# Reading an antibody interface with Cmr5

The target is Cmr5, a CRISPR type III-B protein from Methanocella: MYSTTKELSRYRDLIIRDAVNRFRGAAYFAGKGQPPEDIAHAVCEGLMDLLMEPSQARDVATVRRYMEWLYNLIRKEGKKTDTTIRFLDEFEEIITRRLDNKQDAEVDVFFEICREIVENKHKQLIGKP

The starting binder is an antibody Fv: VH: QVQLQESGPGLVAPSQSLSITCTVSGFPVSKIYANWVRQPPGKGLEWLGMIGRHGGTEYNSALKSRLSISKDNSKSQVFLKMNSLHTDDTARYYCAREEHGALAYWGQGTTLTVSS VL: DIVLTQSPASLSASVGETVTITCRASGNVNILLAWYQQKQGKSPQLLVYYADKLADGVPSRFSGSGSGTQYSLKINSLQPDDFGSYYCQHEYNGKLTFGGGTKLEIK

The two are predicted to dock like this:
């Protein structure tokens, strides 16, 4: 039986290479005292590792902590929610282009959880008394 | 049962603009990786560009200034626009759905002739 | 940008023969390579993806192989329906590139 985790592990290095190439010229990781490509590599590896955990075993609290860390890492004036969502959308597209529609449902769920965490963090900041 | 069907104007004068529509059935356009490819008569395949699930686009570098790809999820359609046509743009134009970095599903194509 | 060079550009062969078509990349394509068949007057059809995975419905007499910069499509025991044009294709950084094609003709 073909699983999403097995397909992702087969193409992991290809996905990471493509992601680093995409994000090395983007502003997401600029000005952090390290080359942006090194930060992009570390961020994308971490997200892939979380995604590759079987969904039944995936710890939502670990995903939340990682996403909150990523949200704080991505520096932009204005609305960090939109910038972080754009990063997640771009990375998801790099991943799902390697899969067929049977294999991409678990990826879709994972990235929806990630986007929801980012949106909830923004709402918590606004709603805090 | 994924089907893609291109429709376009058939004949267009030089310097005008092209608009071709790809209608997709059997698969949601909201999840599509759609590519446009053309083939001049008697020649090989030339990739034009693509649009992803979240609306990101990529274009053939040599043609980028003249191309625009968009989609409408509610209409199940993907659109190709090309400006400043010249006779070298005469070709059969295909839309295709991408899987695994390859074009797994192709439309029948629609022929564009650019002639005065 | 990666350039794909197919060889031969044309090939004549008889039914029952085995042929090999090659695709050379100007840089490492990392198995992200596909093969297509196009019969005259028809749309291209995917034969192979990820260098060696057969697409659904493709006869097992077709096989792909290769790594790095060198890739091949092998057609065992040619059938009359196998004549036409063949293209390799690579995807890099969101962009697709096709080879120049190989025309396979009946001898």
């Amino acid at each position: 039986m073909y699983s999403t985790t097995k397909e992702l592990s087969r193409y992991r290095d290809l996905i990471i290479r493509d992601a680093v190439n995409r994000f090395r010229g983007a502003a997401y990781f600029a000005g952090k005292g390290q080359p942006p490509e090194d930060i992009a590599h570390a961020v994308c590896e971490g997200l892939m590792d979380l995604l590759m955990e079987p969904s039944q075993a995936r710890d939502v609290a670990t995903v939340r902590r990682y996403m909150e860390w990523l949200y704080n890492l991505i520096r932009k004036e204005g609305k960090k929610t939109d910038t972080t969502i754009r990063f997640l959308d771009e990375f998801e597209e790099i991943i799902t282009r390697r899969l067929d529609n049977k294999q991409d449902a678990e990826v879709d769920v994972f990235f929806e959880i990630c986007r929801e965490i980012v949106e909830n963090k923004h709402k918590q900041l606004i709603g805090k008394p | 049962q994924v089907q893609l069907q291109e429709s376009g104007p058939g004949l267009v004068a030089p310097s005008q603009s092209l608009s071709i529509t790809c209608t997709v059935s059997g698969f949601p356009v909201s999840k599509i990786y759609a590519n446009w490819v053309r083939q001049p008569p008697g020649k090989g395949l030339e990739w034009l560009g693509m649009i992803g699930r979240h609306g990101g686009t990529e274009y053939n570098s040599a043609l980028k200034s003249r191309l625009s790809i968009s989609k409408d999820n509610s209409k199940s359609q993907v659109f190709l626009k090309m400006n400043s046509l010249h006779t070298d743009d005469t070709a059969r134009y295909y839309c295709a759905r991408e899987e695994h970095g390859a074009l797994a599903y192709w439309g029948q194509g629609t022929t564009l002739t650019v002639s005065s | 940008d990666i350039v794909l060079t197919q060889s031969p550009a044309s090939l004549s062969a008889s039914v029952g023969e085995t042929v090999t078509i090659t695709c050379r990349a100007s840089g490492n394509v990392n198995i992200l390579l596909a093969w297509y068949q196009q019969k005259q007057g028809k749309s291209p059809q995917l034969l192979v993806y990820y260098a060696d995975k057969l697409a659904d419905g493709v006869p097992s007499r077709f096989s792909g192989s290769g790594s790095g910069t060198q890739y091949s499509l092998k057609i065992n025991s040619l059938q009359p329906d196998d004549f036409g044009s063949y293209y390799c294709q690579h995807e890099y950084n969101g962009k697709l590139t096709f080879g120049g094609g190989t025309k396979l003709e009946i001898k």

The site is mostly helical and highly charged. It includes the target's acidic D89, E92, E93, D104 and D108, its basic R22, R97 and R98, and a loop at L99 and D100. Numbering runs sequentially along each chain rather than by an antibody scheme. All structures and outcomes here come from computation, and none from experiment.

## 1. Light-chain E91W

How does light-chain E91W, in CDR-L3, affect the favourability of binding? It is predicted to fall sharply.

The glutamate forms a salt bridge with target R98. Tryptophan removes that charge and adds bulk, and either could explain why this variant cannot be reliably placed on the target. The starting sequence remains the working design.

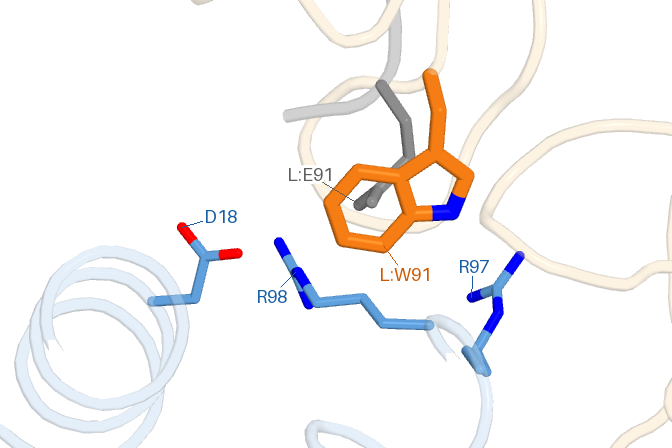
Light-chain E91W beside target D18, R97 and R98, with the old side chain gray, the new one orange and the target's residues blue. In every panel, a dashed line is a polar contact in that particular model; the text goes by what most predictions agree on, which may be fewer bonds.

## 2. Heavy-chain Y33P/G101W, light-chain N30Y/N93K

True or false: heavy-chain Y33P/G101W with light-chain N30Y/N93K makes a weaker binder. True, it is predicted to be far weaker.

Heavy-chain Y33, in CDR-H1, lies against target E93, T96 and R97, while heavy-chain G101, in CDR-H3, bonds backbone to backbone with target R97. The light-chain asparagines sit by target R17 and N21. Proline loses tyrosine's hydroxyl and tryptophan may crowd the backbone, but no trustworthy complex emerges to tell us.

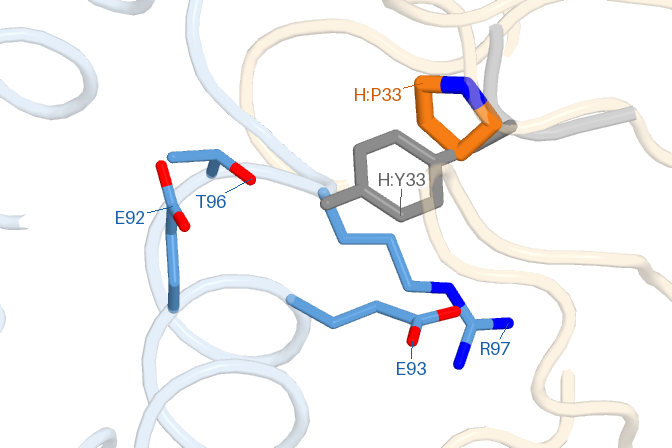
Heavy-chain Y33P beside target E93, T96 and R97.

## 3. Heavy-chain Y33H

Does heavy-chain Y33H give better affinity than the working design has? Yes, much better predicted affinity, and it is carried forward.

Histidine keeps tyrosine's contacts, including a hydrogen bond to target T96. The changes lie elsewhere: the backbone of heavy-chain G55 and G56 now bonds to target E93, and heavy-chain R97 to target N101, although heavy-chain K31 loses its salt bridges. The smaller ring may let the neighbouring loops settle closer.

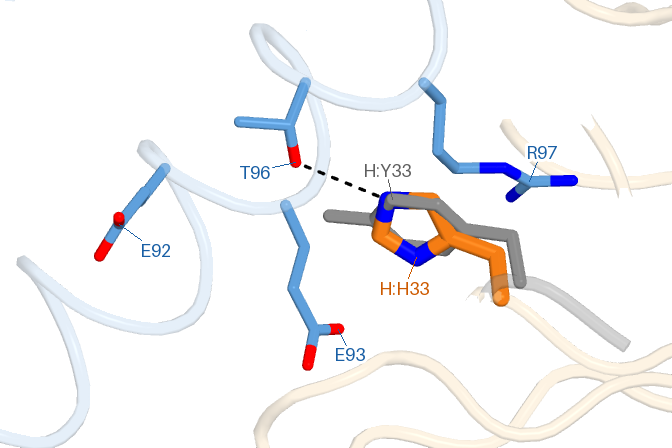
Heavy-chain Y33H beside target E93, T96 and R97.

## 4. Heavy-chain G52S/E58Q/E98D, light-chain Y50N

Is the interaction likely to be reinforced by heavy-chain G52S/E58Q/E98D with light-chain Y50N? No, it is predicted to be undermined.

In the heavy chain, S52 gains contact with target E93 and D98 keeps the salt bridge to target R97, but neutral Q58 loses the one to target R22. In CDR-L2, asparagine hydrogen-bonds to target Y11 while giving up tyrosine's packing and its bond to the target's R98 backbone. Either loss could matter.

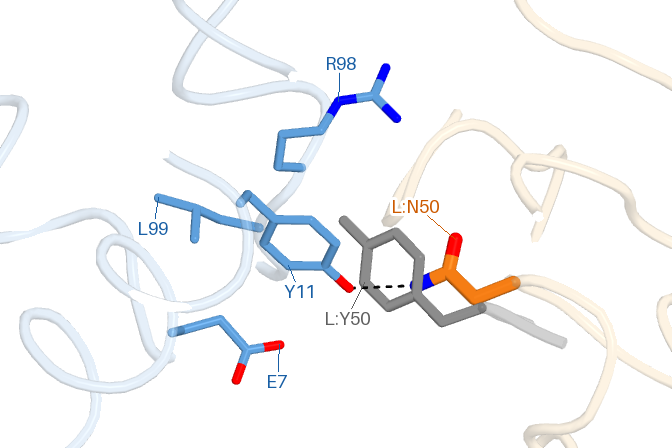
Light-chain Y50N beside target Y11 and R98.

## 5. Heavy-chain G56T

What does heavy-chain G56T, in CDR-H2, do to the favourability of binding? The prediction leaves it about the same.

Threonine rests against target E93 but loses glycine's backbone bond to it, apparently an even trade. The working design keeps glycine.

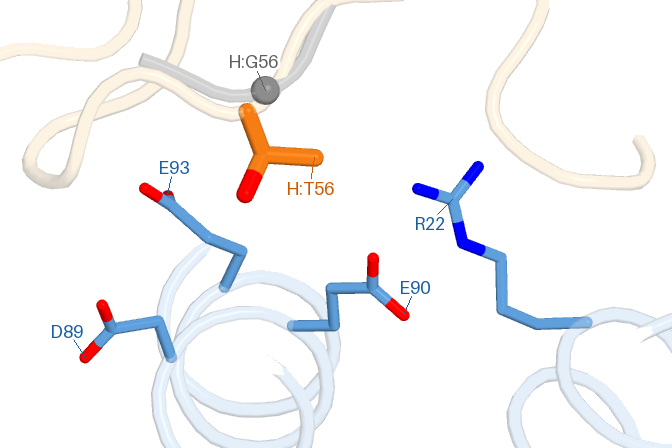
Heavy-chain G56T beside target E90 and E93.

## 6. Heavy-chain R53K/G56T, light-chain K53R/N93E

True or false: heavy-chain R53K/G56T with light-chain K53R/N93E weakens binding. False, binding is predicted to strengthen, and all four mutations enter the working design.

Heavy-chain K53, in CDR-H2, bridges target E92 and D104, where arginine bridged D104 and D108. Heavy-chain T56 now bonds to target E93 through both backbone and side chain. Light-chain R53 reaches target E7, which lysine did not, and light-chain E93 keeps the bond to target N21. Threonine alone made little difference, so the gain seems to need at least one of its companions.

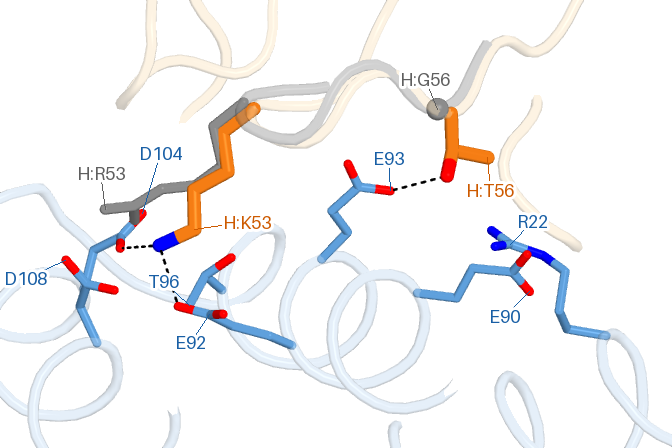
Heavy-chain R53K/G56T beside target E92, E93, D104 and D108.

## 7. Heavy-chain H33N/H54R/E99P, light-chain E93S

Does heavy-chain H33N/H54R/E99P with light-chain E93S improve affinity? No, the modelled affinity is poorer.

Heavy-chain N33 loses histidine's hold on the target helix, and heavy-chain P99 draws away from target D100. Heavy-chain R54 gains salt bridges to target D89 and E92 but approaches the like charge of target R115. Light-chain S93 bonds to target D18 instead of N21. The new bridges apparently cannot cover the losses.

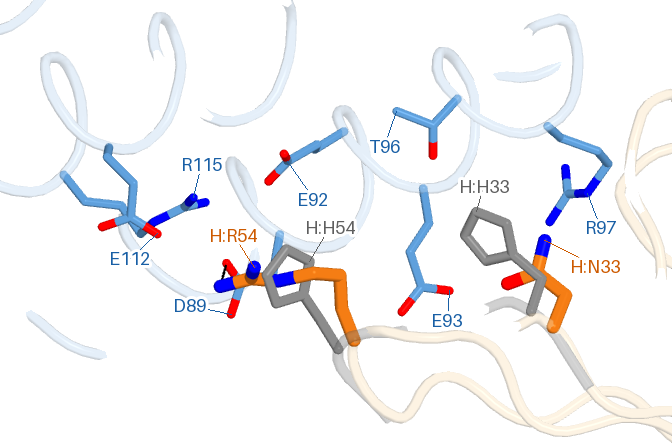
Heavy-chain H54R/H33N beside target D89, E92, T96 and R115.

## 8. Heavy-chain F27N/K53R/H100R, light-chain R53H

Would heavy-chain F27N/K53R/H100R with light-chain R53H reinforce the interaction? No, it is expected to weaken.

Heavy-chain R100, in CDR-H3, gains a salt bridge to target D100 but loses histidine's bond to the target's R98 backbone. Heavy-chain N27 only grazes target N101, which phenylalanine leaned against, and heavy-chain R53 trades target E92 for D108. Light-chain H53 exchanges the salt bridge to target E7 for a hydrogen bond to R10. We cannot single out a cause.

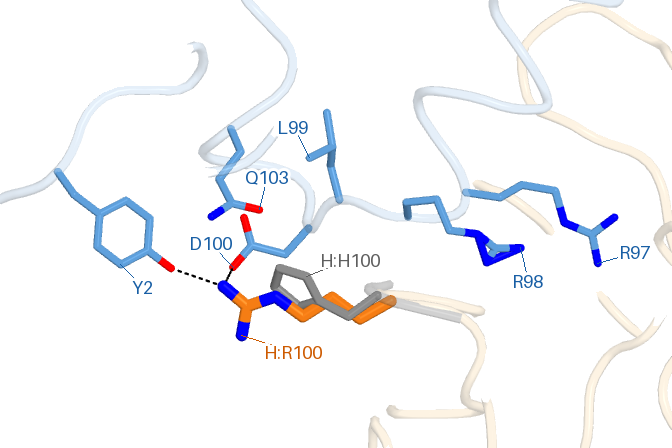
Heavy-chain H100R beside target R98, L99 and D100.

## 9. Heavy-chain E98I/H100N/G101S, light-chain R53K

How is the favourability of binding affected by heavy-chain E98I/H100N/G101S with light-chain R53K? It is computed to be essentially unaffected, and nothing is kept.

Heavy-chain N100 bonds to the target's D100 backbone, and heavy-chain S101 adds a hydrogen bond to target R98. Meanwhile, heavy-chain I98 and light-chain K53 lose salt bridges to target R97 and E7 respectively. Gains and losses may cancel.

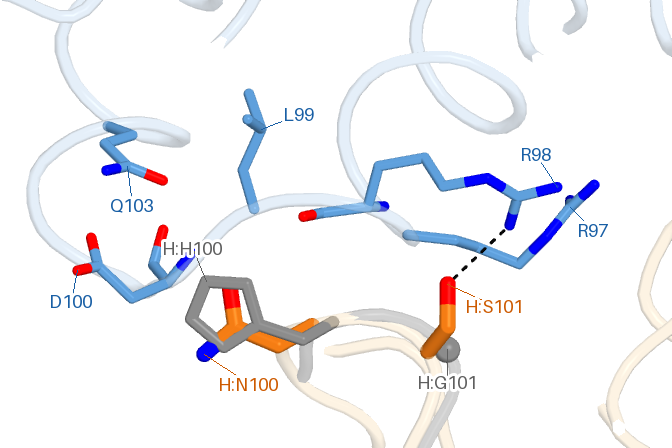
Heavy-chain H100N/G101S beside target R97, R98 and D100.

## 10. Heavy-chain E99Q

True or false: heavy-chain E99Q makes a weaker binder. False; predicted binding barely shifts, and the working design stands.

Glutamine removes a negative charge beside target D100 and bonds to target N101. However, heavy-chain H100 loses its bond to the target's R98 backbone, perhaps offsetting any benefit.

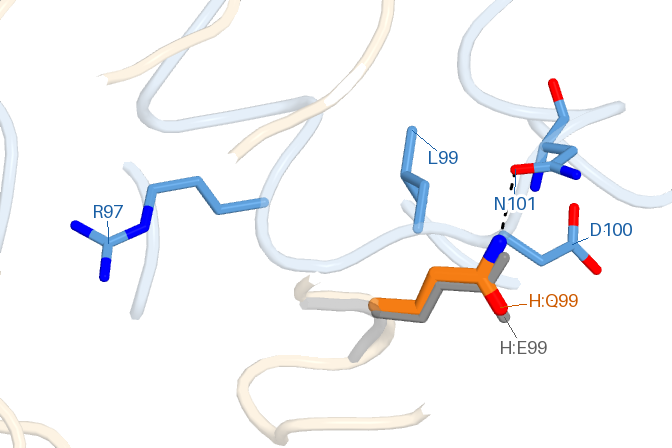
Heavy-chain E99Q beside target D100 and N101.

## 11. Heavy-chain H33R/E98Y, light-chain L32Y/E93Y

Does heavy-chain H33R/E98Y with light-chain L32Y/E93Y beat the working design's affinity? No, its predicted affinity is far poorer.

Heavy-chain R33 adds salt bridges to target E93 and D104, while heavy-chain Y98 forfeits the one to target R97. Light-chain Y32, in CDR-L1, adds a bond to target R98, and light-chain Y93 still binds target N21. These contacts do not explain so large a drop. Crowding by four larger side chains is one possibility.

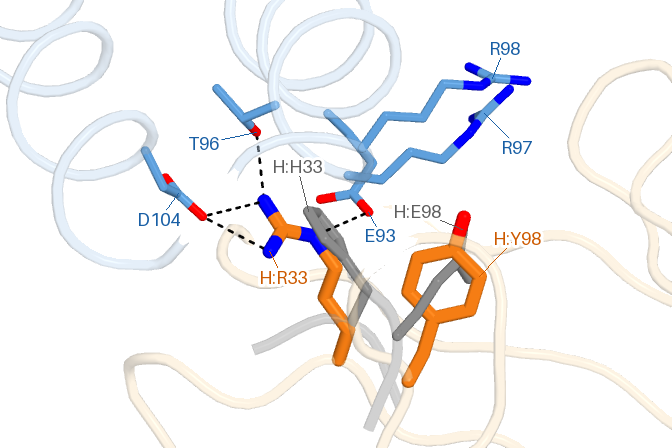
Heavy-chain H33R/E98Y beside target E93, R97 and D104.

## 12. Heavy-chain H54F/E99Q/H100N/G101S

Is the interaction likely to be reinforced by heavy-chain H54F/E99Q/H100N/G101S? Yes, it is predicted to be reinforced, and this variant becomes the working design.

Heavy-chain F54 loses histidine's bond to target E92 but still lies across target D89, E92 and E93, whose side-chain carbons can support a ring. Heavy-chain Q99 stays against target D100, and heavy-chain K53 gains a bridge to target D108. Heavy-chain N100 and S101 repeat their bonds to target D100 and R98 from variant 9, this time with the salt bridges to target R97 and E7 intact. That may be why they fare better here, though phenylalanine could also contribute.

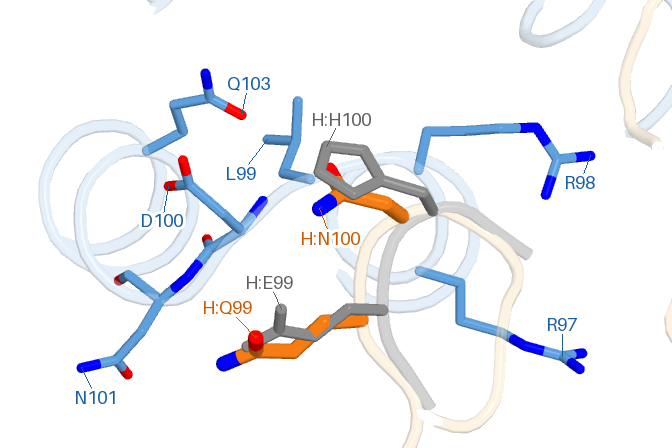
Heavy-chain H100N/E99Q beside target L99, D100 and N101.

## 13. Heavy-chain F54R/Q99H/N100L/S101D

What happens to the favourability of binding with heavy-chain F54R/Q99H/N100L/S101D? It is predicted to drop steeply.

Heavy-chain R54 bridges target D89, E92 and E112, again close to target R115, and heavy-chain D101 bridges target R98. But heavy-chain H99 pulls back from target D100, and heavy-chain L100 loses the bonds to the target's L99 and D100 backbone. Exposed salt bridges compete with water, so they may poorly replace a close fit.

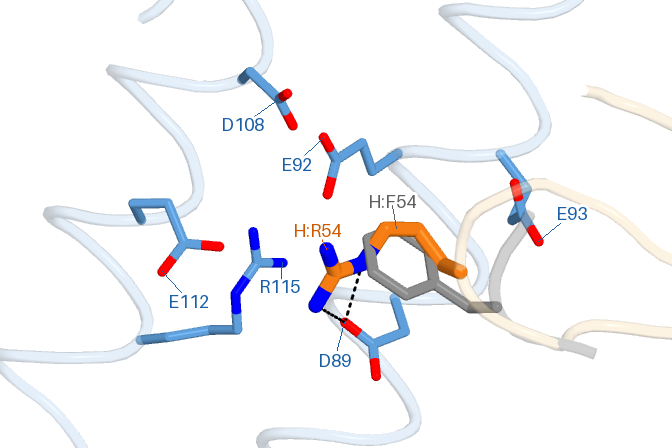
Heavy-chain F54R beside target D89, E92, E112 and R115.

## 14. Light-chain Y49K

True or false: light-chain Y49K weakens binding. False; the computed binding hardly moves, and tyrosine stays.

This framework residue only brushes target Y2, and lysine makes no lasting contact, so there is probably little to gain or lose.

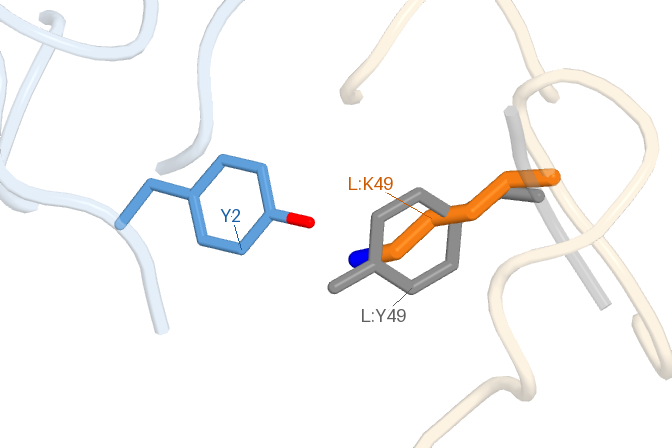
Light-chain Y49K beside target Y2.

## 15. Light-chain E93D

Does light-chain E93D give better affinity? No, about equal predicted affinity, so glutamate stays.

The shorter aspartate loses the bond to target N21 and sits near the like charge of target D18, while light-chain Y92 gains contact with target R17. This CDR-L3 position seems tolerant of small changes.

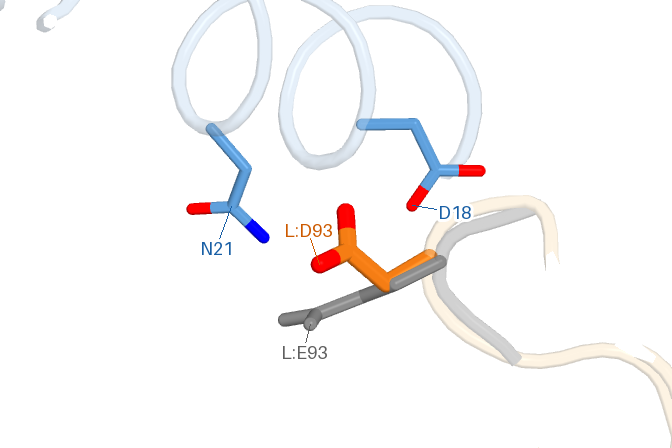
Light-chain E93D beside target D18 and N21.

## 16. Heavy-chain K53W/F54Y/N100E, light-chain R53E

Would heavy-chain K53W/F54Y/N100E with light-chain R53E reinforce the interaction? No, it is predicted to be badly undermined.

Heavy-chain Y54 adds a bond to target E92, but heavy-chain W53 gives up the salt bridges to target E92, D104 and D108. Heavy-chain E100 puts a negative charge beside target D100, and light-chain E53 switches partners from target E7 to R10. Poorer charge matching on the heavy chain is a plausible cause.

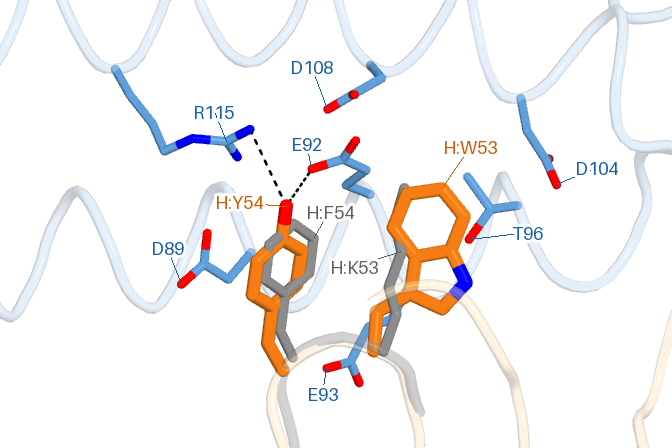
Heavy-chain F54Y/K53W beside target E92, D104 and D108.

## What the target wants

The best design is variant 12, predicted to bind far better than the start: VH: QVQLQESGPGLVAPSQSLSITCTVSGFPVSKIHANWVRQPPGKGLEWLGMIGKFGTTEYNSALKSRLSISKDNSKSQVFLKMNSLHTDDTARYYCAREQNSALAYWGQGTTLTVSS VL: DIVLTQSPASLSASVGETVTITCRASGNVNILLAWYQQKQGKSPQLLVYYADRLADGVPSRFSGSGSGTQYSLKINSLQPDDFGSYYCQHEYEGKLTFGGGTKLEIK

It carries heavy-chain Y33H/R53K/H54F/G56T/E99Q/H100N/G101S and light-chain K53R/N93E.

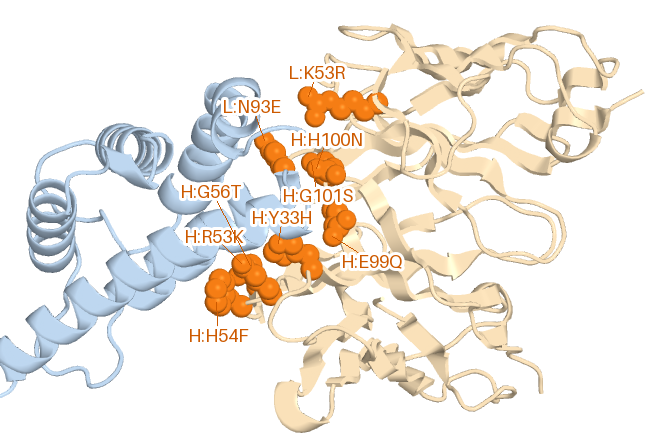
The final complex, with the target pale blue, the binder pale orange and side chains that differ from the start as orange spheres.

The predictions most clearly favour a compact polar ring, histidine, at heavy-chain 33 against target E93, T96 and R97, and keeping glutamate at light-chain 91 opposite target R98. Both conclusions rest on single mutations.

With less certainty, they favour heavy-chain lysine 53 among target E92, D104 and D108, followed by an uncharged ring at 54 and a backbone that bonds to target E93 at 55 and 56. Heavy-chain 99 to 101 suit neutral polar side chains along the target's R97 to D100 stretch. The best design also has acids at heavy-chain 58 and 98 facing target R22 and R97, light-chain Y50 against target Y11, and light-chain R53 paired with target E7.

The predictions discourage tryptophan at light-chain 91 and, from combined mutations only, arginine at heavy-chain 33 or 54, an uncharged heavy-chain 53 and an acid at heavy-chain 100. Even on this charged surface, extra salt bridges do not ensure better predicted binding when the surrounding fit suffers.